# Mutating a minibinder against GrpE

The target is the nucleotide exchange factor GrpE.

Target sequence: MKKKMEKRILSDLEKMNVERKRAWKEYEKNYVKQRELDRLMDEGIKNFDELVFYIRETIKAANNLNLAARNSDNKLLYVESTAVRREFKILLNLILVGEEKEEEEKEDGMEVR

Starting binder: MSPRVLAYFAPFMTPEERARVASASPEGQREILFRAGVRAIRRKHREFRRAVDLAISGLSPEQVAFLDRLARQ

Structure prediction before any mutation:
């Protein structure tokens, strides 16, 4: 393997490593809430209130990533964070409808409007 | 249980749960829905983290594996 080609390859790999570490730090900053959500998932989500909390916090995290993607012109991250936000909003609505607790009863009580 | 809710969450139910959900009590249906909801968010969250990880890195899975091997040195 030629030494001048090795030097170029190692330089390219080092640059990729720096960019990966920078991207990972940004990911971790936007994903700090996800570590707390992972802990909740590991401990066991115990009821609908915790399930709803998890979903809402994930939507917030996806919003933060969506903004970061726009600010960095990262199309793939923008597409993925948009998809997650939409998927979890649908999930939230259907969980709330399926729970059919005070929220539907309150809507019926306030109804007619 | 709403047909839309059932259709959405059925893939996250066990075969036993799917067979019982129509005849279960309201409490039984809510418990089945809750378990399916937890399974749904676990799968979707895992998929999301993997996709975001790749998108942030700008690297292929093969490149990430290569860098991880270098970091071990």
């Amino acid at each position: 393997m030629k030494k001048k080609m090795e030097k170029r390859i190692l330089s390219d790999l080092e640059k990729m490593n720096v960019e990966r570490k920078r991207a990972w730090k940004e990911y971790e900053k936007n994903y700090v809430k996800q570590r707390e959500l992972d802990r909740l998932m590991d401990e066991g989500i115990k009821n609908f209130d915790e399930l709803v909390f998890y979903i809402r916090e994930t939507i917030k995290a996806a919003n933060n990533l969506n903004l970061a993607a726009r600010n960095s012109d990262n199309k793939l991250l923008y597409v993925e964070s948009t998809a997650v936000r939409r998927e979890f909003k649908i999930l939230l609505n259907l969980i709330l409808v399926g729970e059919e607790k005070e929220e539907e009863e309150k809507e019926d009580g306030m109804e007619v409007r | 249980m709403s047909p839309r809710v059932l259709a959405y969450f059925a893939p996250f139910m066990t075969p036993e749960e799917r067979a019982r959900v129509a005849s279960a009590s309201p409490e039984g249906q809510r418990e089945i829905l809750f378990r399916a909801g937890v399974r749904a968010i676990r799968r979707k969250h895992r998929e999301f983290r993997r996709a975001v990880d790749l998108a942030i890195s700008g690297l292929s899975p093969e490149q990430v594996a290569f860098l991880d091997r270098l970091a071990r040195q």

All structures and binding outcomes here are computed predictions, and none has been checked by experiment.

## F34Y and I41Q

Both residues sit on binder helix 3. F34 lies against target I45, K46, N47, F48 and L51, while I41 nestles among target residues including L51, Y54 and F88. The mutant scores far below the starting design. No reliable complex emerges, possibly because both mutations bring polar groups to largely nonpolar surfaces.

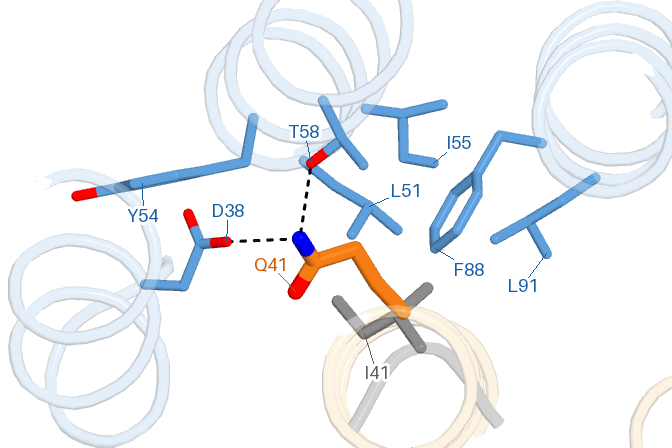
I41Q, with the old side chain gray, the new one orange, and target residues including L51, Y54 and F88 blue. In every panel, a dashed line is a polar contact in that particular model; some don't hold up in repeat predictions, and the text doesn't count them.

## I56L

Further along helix 3, binder I56 touches target Y27. The mutant scores about level with the starting design, which stays in place. Leucine reaches the same ring, so the two similar side chains appear interchangeable here.

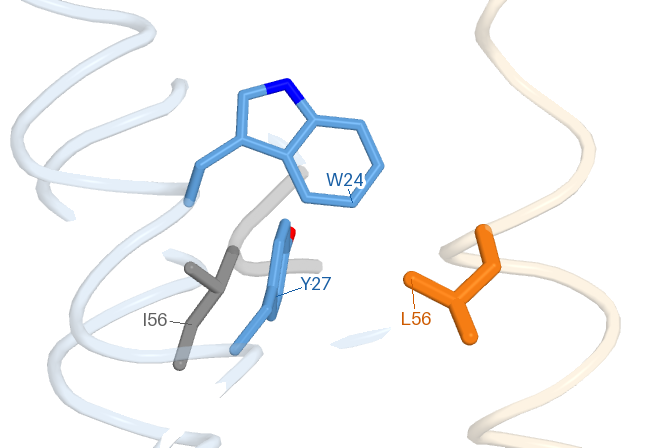
I56L beside target W24 and Y27.

## S2V and L33N

Binder S2, in a loop, has no lasting contact, while L33 on helix 3 rests on target F48, I95 and G98. The result is a large predicted loss. Valine only grazes target V97, and asparagine holds none of leucine's contacts. Losing that hydrophobic packing is the likely cost, though the mutations are not tested separately.

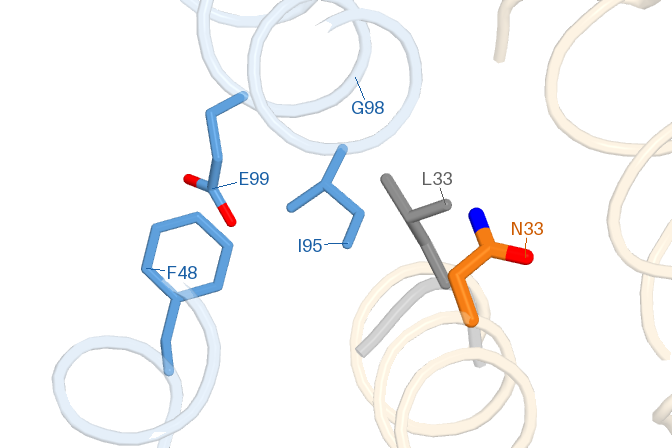
L33N near target F48, I95, G98 and E99.

## Y8F

Y8 on binder helix 1 leans on target L91 and L94. Removing its hydroxyl is computed to be unfavorable. The ring keeps both partners and adds target I90, but binder V5, L33 and I41 lose touch with target G98, I95 and L91, respectively. That loosening may outweigh the added packing.

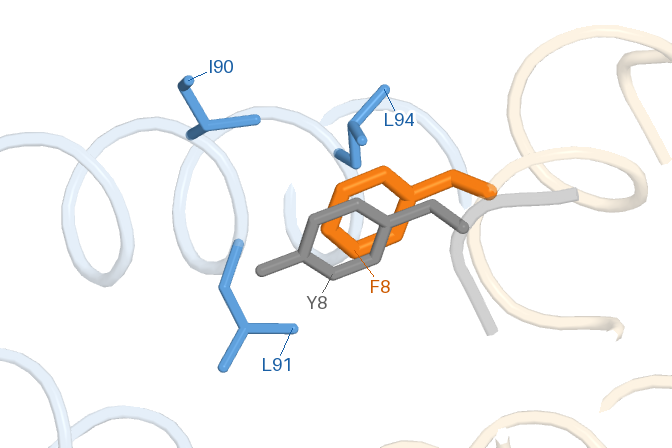
Y8F alongside target I90, L91 and L94.

## F48Q

The binder's own F48, on helix 3, contacts target L65 and V84. This mutant is expected to be a stronger binder and becomes the best design so far. Glutamine hydrogen-bonds to target Q34 and sits against T58. The site is partly polar, so an amide probably suits it better than a phenyl ring does.

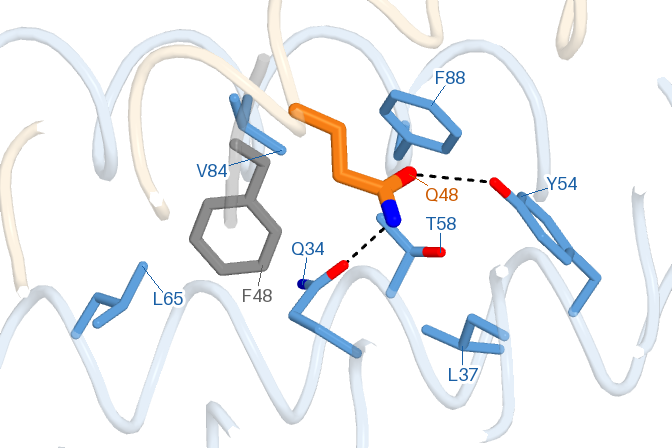
F48Q among target Q34, T58, L65 and V84.

## R30N and F66L

With F48Q carried forward, binder R30 on helix 3 hydrogen-bonds to the backbone of target E99, and F66 on helix 4 covers target E6 and I9. The pair is predicted to diminish binding sharply. Asparagine only skims target F48, G98 and E102, and leucine finds no stable partner. Both replacements may be too short.

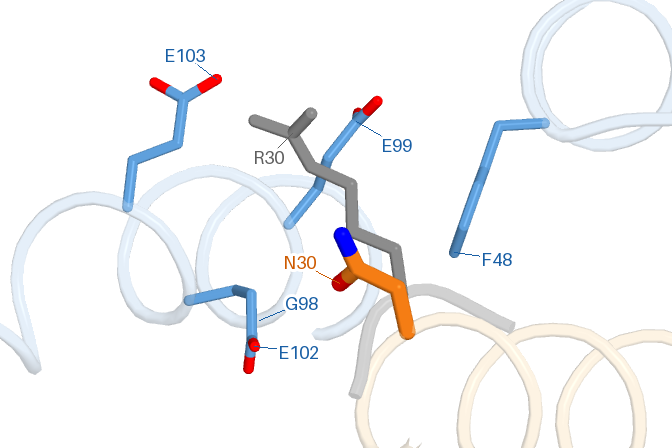
R30N near target F48, G98, E99 and E102.

## F34Y and L67F

Binder F34 occupies the target patch around I45 and F48, while L67 on helix 4 meets target W24, E28 and Y31. The mutant scores far below the best design so far. It has no dependable modelled pose, so crowding by the larger side chains is only a guess.

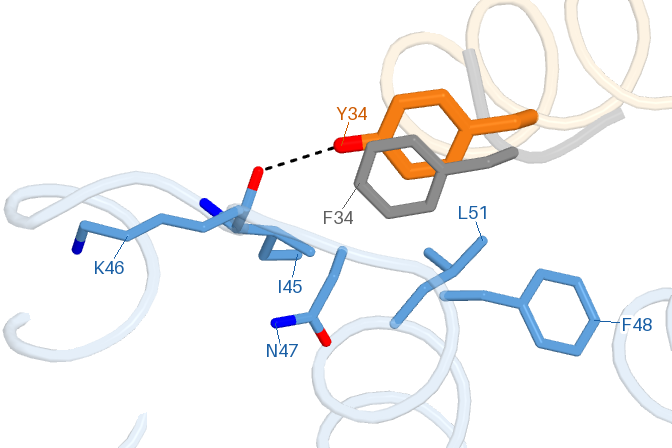
F34Y with target I45, K46, N47, F48 and L51.

## F9R and F34M

F9 on binder helix 1 lies over target L91, L94 and I95, and F34 again starts on the patch around target I45. A large predicted loss follows. Arginine hydrogen-bonds to the backbone of target L94 and I95, while methionine keeps target K46, N47 and F48 but loses I45 and L51. The new bonds probably cannot repay the lost aromatic packing.

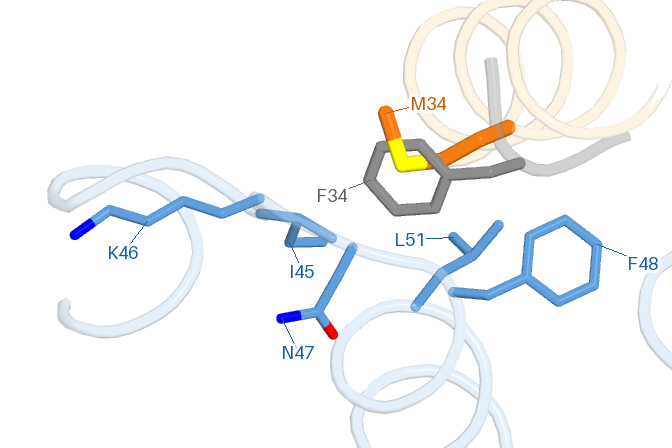
F34M with target I45, K46, N47, F48 and L51.

## Q29M

Q29 on binder helix 3 makes no consistent contact with the target. The mutation is computed to be unfavorable. Methionine reaches target E102 and the pose shifts. A nonpolar side chain is a poor partner for a carboxylate, but the contacts do not clearly explain the result.

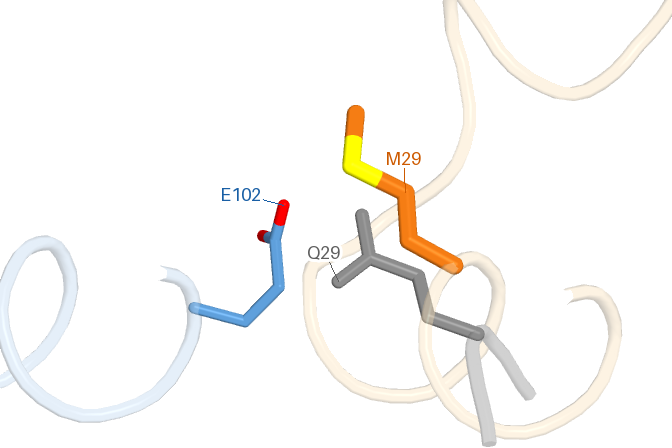
Q29M next to target E102.

## Q29H and F34Y

This mutant changes the unengaged binder Q29 along with F34, which spans target I45 through F48 plus L51. It is expected to be a weaker binder. Histidine hydrogen-bonds to target E102. Tyrosine bonds to the backbone of target I45, K46 and N47 but gives up packing against I45, K46 and L51, suggesting that nonpolar fit matters more here than extra hydrogen bonds.

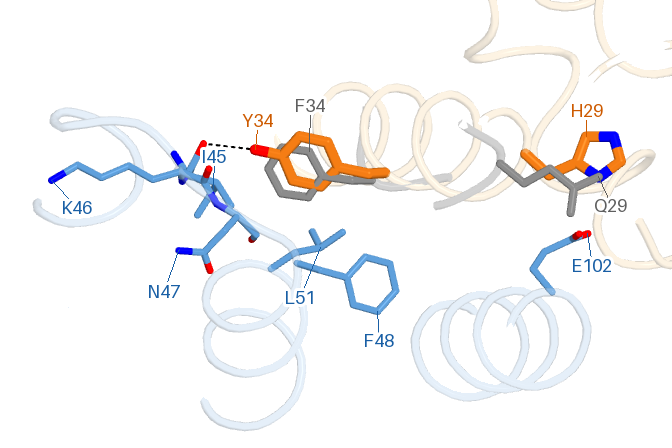
F34Y and Q29H with target residues including I45, F48, L51 and E102.

## L33Y and E62T

Binder L33 rests on target F48, I95 and G98, while E62 on helix 4 touches target M5 and forms a salt bridge with R8. The combination is computed to be highly unfavorable. No trustworthy pose is available to explain why, though tyrosine may fit leucine's niche poorly and threonine cannot keep the salt bridge.

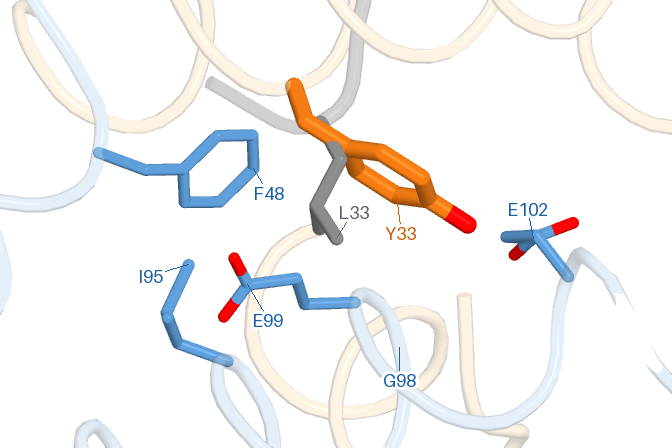
L33Y near target F48, I95 and G98.

## R4Q and I41A

R4 on binder helix 1 touches target L94, and I41 contacts target M41, I45, L51, Y54 and I55. Together the mutations give a predicted gain, and both are carried forward.

Glutamine has no steady partner in this model, and alanine keeps only target Y54. The binder shifts, bringing its H45 against target L37 and Y54 and its R49 against target W24. A smaller residue at 41 may let helix 3 settle better, although R4Q could also contribute.

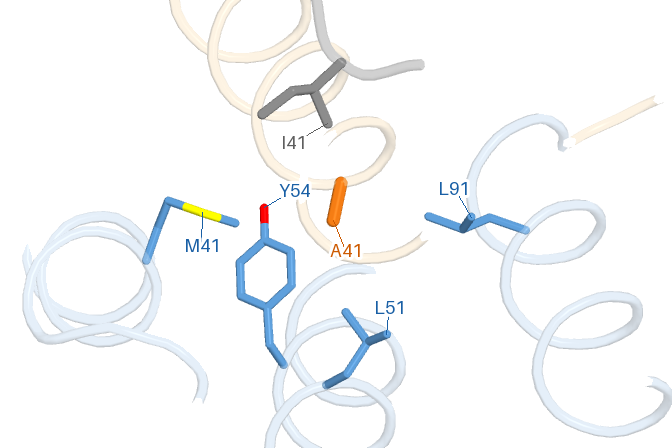
I41A among target M41, L51, Y54 and L91.

## S2V and P26M

Binder S2 brushes target K101, and P26 on helix 3 lightly touches target E102 and E105. The mutant scores below the best design so far. Valine remains peripheral and methionine lies against target E102, while binder R49 and V52 lose target W24. Removing the rigid proline may alter how helix 3 sits, but the cause is uncertain.

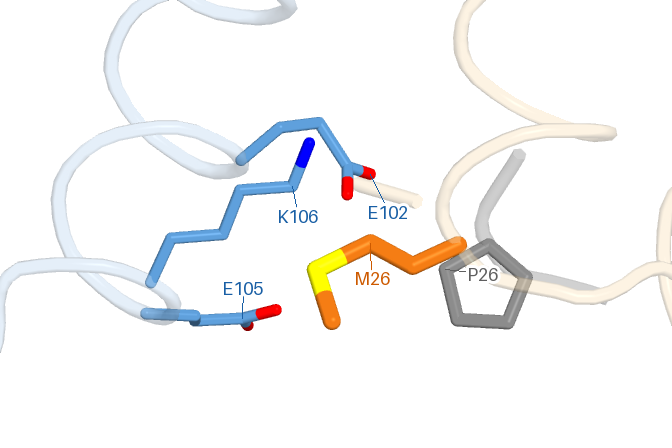
P26M near target E102, E105 and K106.

## L33A and A55T

Binder L33 now contacts target F48 and G98, and A55, far along the same helix, grazes target L76 and L77. This mutant is expected to be a much weaker binder. It cannot be placed confidently on the target. Alanine may leave a gap at 33, and the branched threonine is less comfortable in a helix.

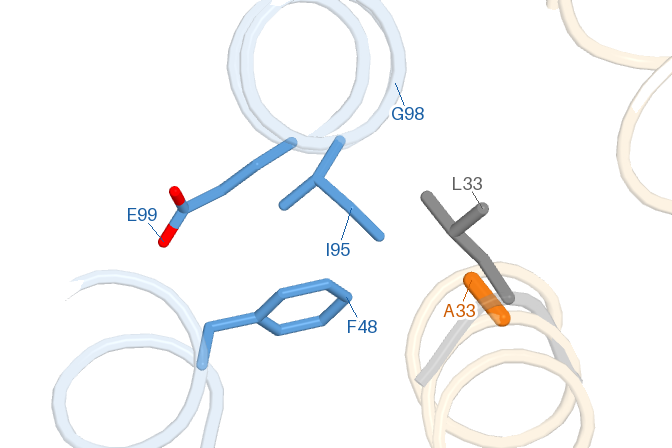
L33A near target F48, I95, G98 and E99.

## V52F and E62D

V52 on binder helix 3 touches target W24 and Y27, while E62 has no lasting contact at this stage. The pair is predicted to boost binding and joins F48Q, R4Q and I41A in the best design so far.

The pose shifts, with phenylalanine against target N30, Y31 and Q34 and aspartate against target M5. Binder L54 and I56 also pick up target L76 and Y31, respectively. The ring plausibly fills space that valine cannot reach, but its effect is not separated from that of E62D.

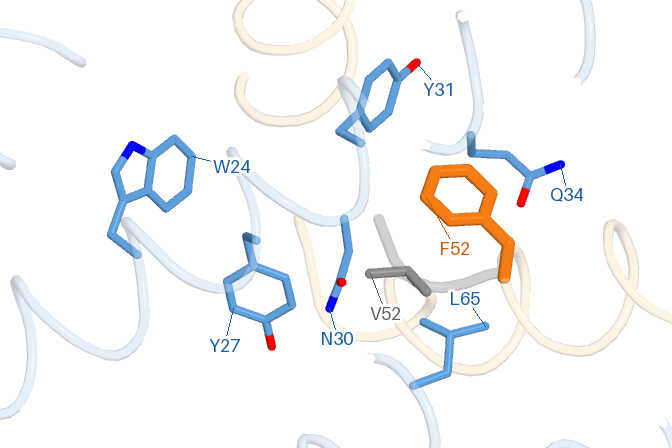
V52F among target W24, Y27, N30, Y31 and Q34.

## R49K and A51S

On binder helix 3, R49 forms a salt bridge with target D38, and A51 skims target L65, L77 and E80. The outcome is a predicted loss. Lysine preserves the bridge and serine makes only glancing contacts, while binder Q48 loses target T58. Serine's lower helix propensity or lysine's smaller charged group might be responsible.

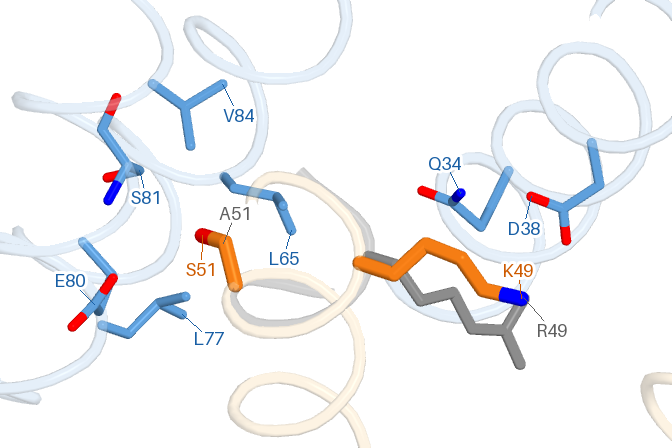
A51S and R49K with target residues including D38, L65, L77 and E80.

## L67I

L67 on binder helix 4 sits among target W24, Y27, E28 and Y31. Swapping it for its isomer is predicted to diminish binding greatly. Isoleucine retains only target Y27, and binder I56 and L59 lose target Y31 and Y27, respectively. Branching nearer the backbone probably spoils a fit that depends on leucine's shape.

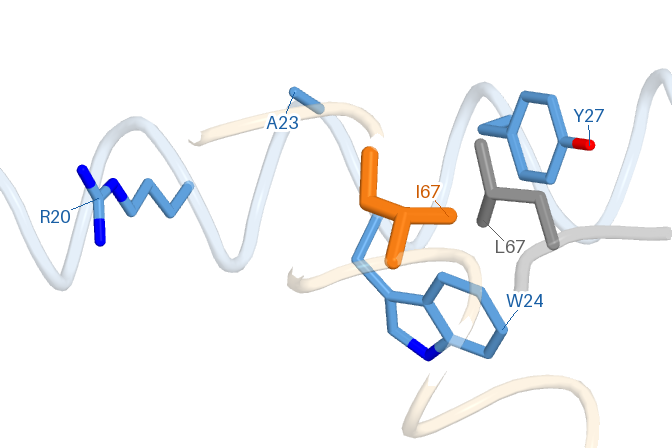
L67I beside target R20, A23, W24 and Y27.

## H45Q and F52Y

Binder H45 hydrogen-bonds to target D38 and Y54 and also touches L37 and M41. Binder F52 lies against target N30, Y31 and Q34. The mutant scores far below the best design so far. Glutamine keeps target D38 and M41 but loses L37 and Y54, and tyrosine loses target Q34. Histidine's combination of ring packing and hydrogen bonding seems hard to replace, though the added hydroxyl may share the blame.

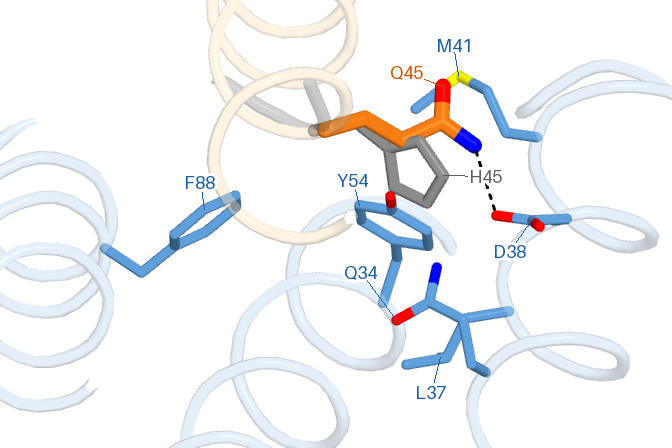
H45Q among target L37, D38, M41 and Y54.

## The design with R4Q, I41A, F48Q, V52F and E62D

The best design overall carries these mutations, scores far above the starting design and has a confidently predicted interface.

Final sequence: MSPQVLAYFAPFMTPEERARVASASPEGQREILFRAGVRAARRKHREQRRAFDLAISGLSPDQVAFLDRLARQ

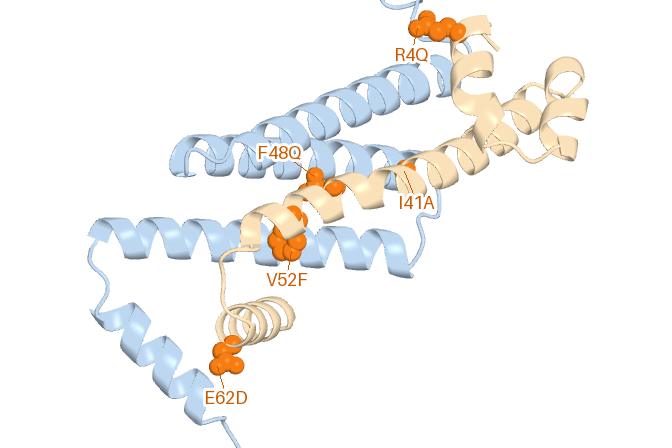
The whole final complex, with the target pale blue, the binder pale orange and the side chains that differ from the start as orange spheres.

## What GrpE wants from a binder

The predictions favor well-fitted hydrophobic side chains at both ends of the interface. At one end, binder Y8 and F9 cover target L91 and L94, and binder L33 and F34 flank target F48. At the other, binder F66 meets target I9 and L10, and L67 fits among target W24, Y27 and Y31, where even isoleucine brings a large predicted loss.

Between them, the models prefer polar partners: binder Q48 for target Q34, H45 for target D38 and Y54, and R49 for target D38. A small alanine at binder position 41 and a phenylalanine at 52 are also favored, though each arrives with a companion mutation.

The predictions argue against shortening binder R30 and F66 together, dropping the Y8 hydroxyl, or placing methionine against target E102. Every mutant that alters binder L33 or F34 scores lower, always alongside a second mutation, so the cautious choice is to keep both and avoid trading their packing for polar contacts.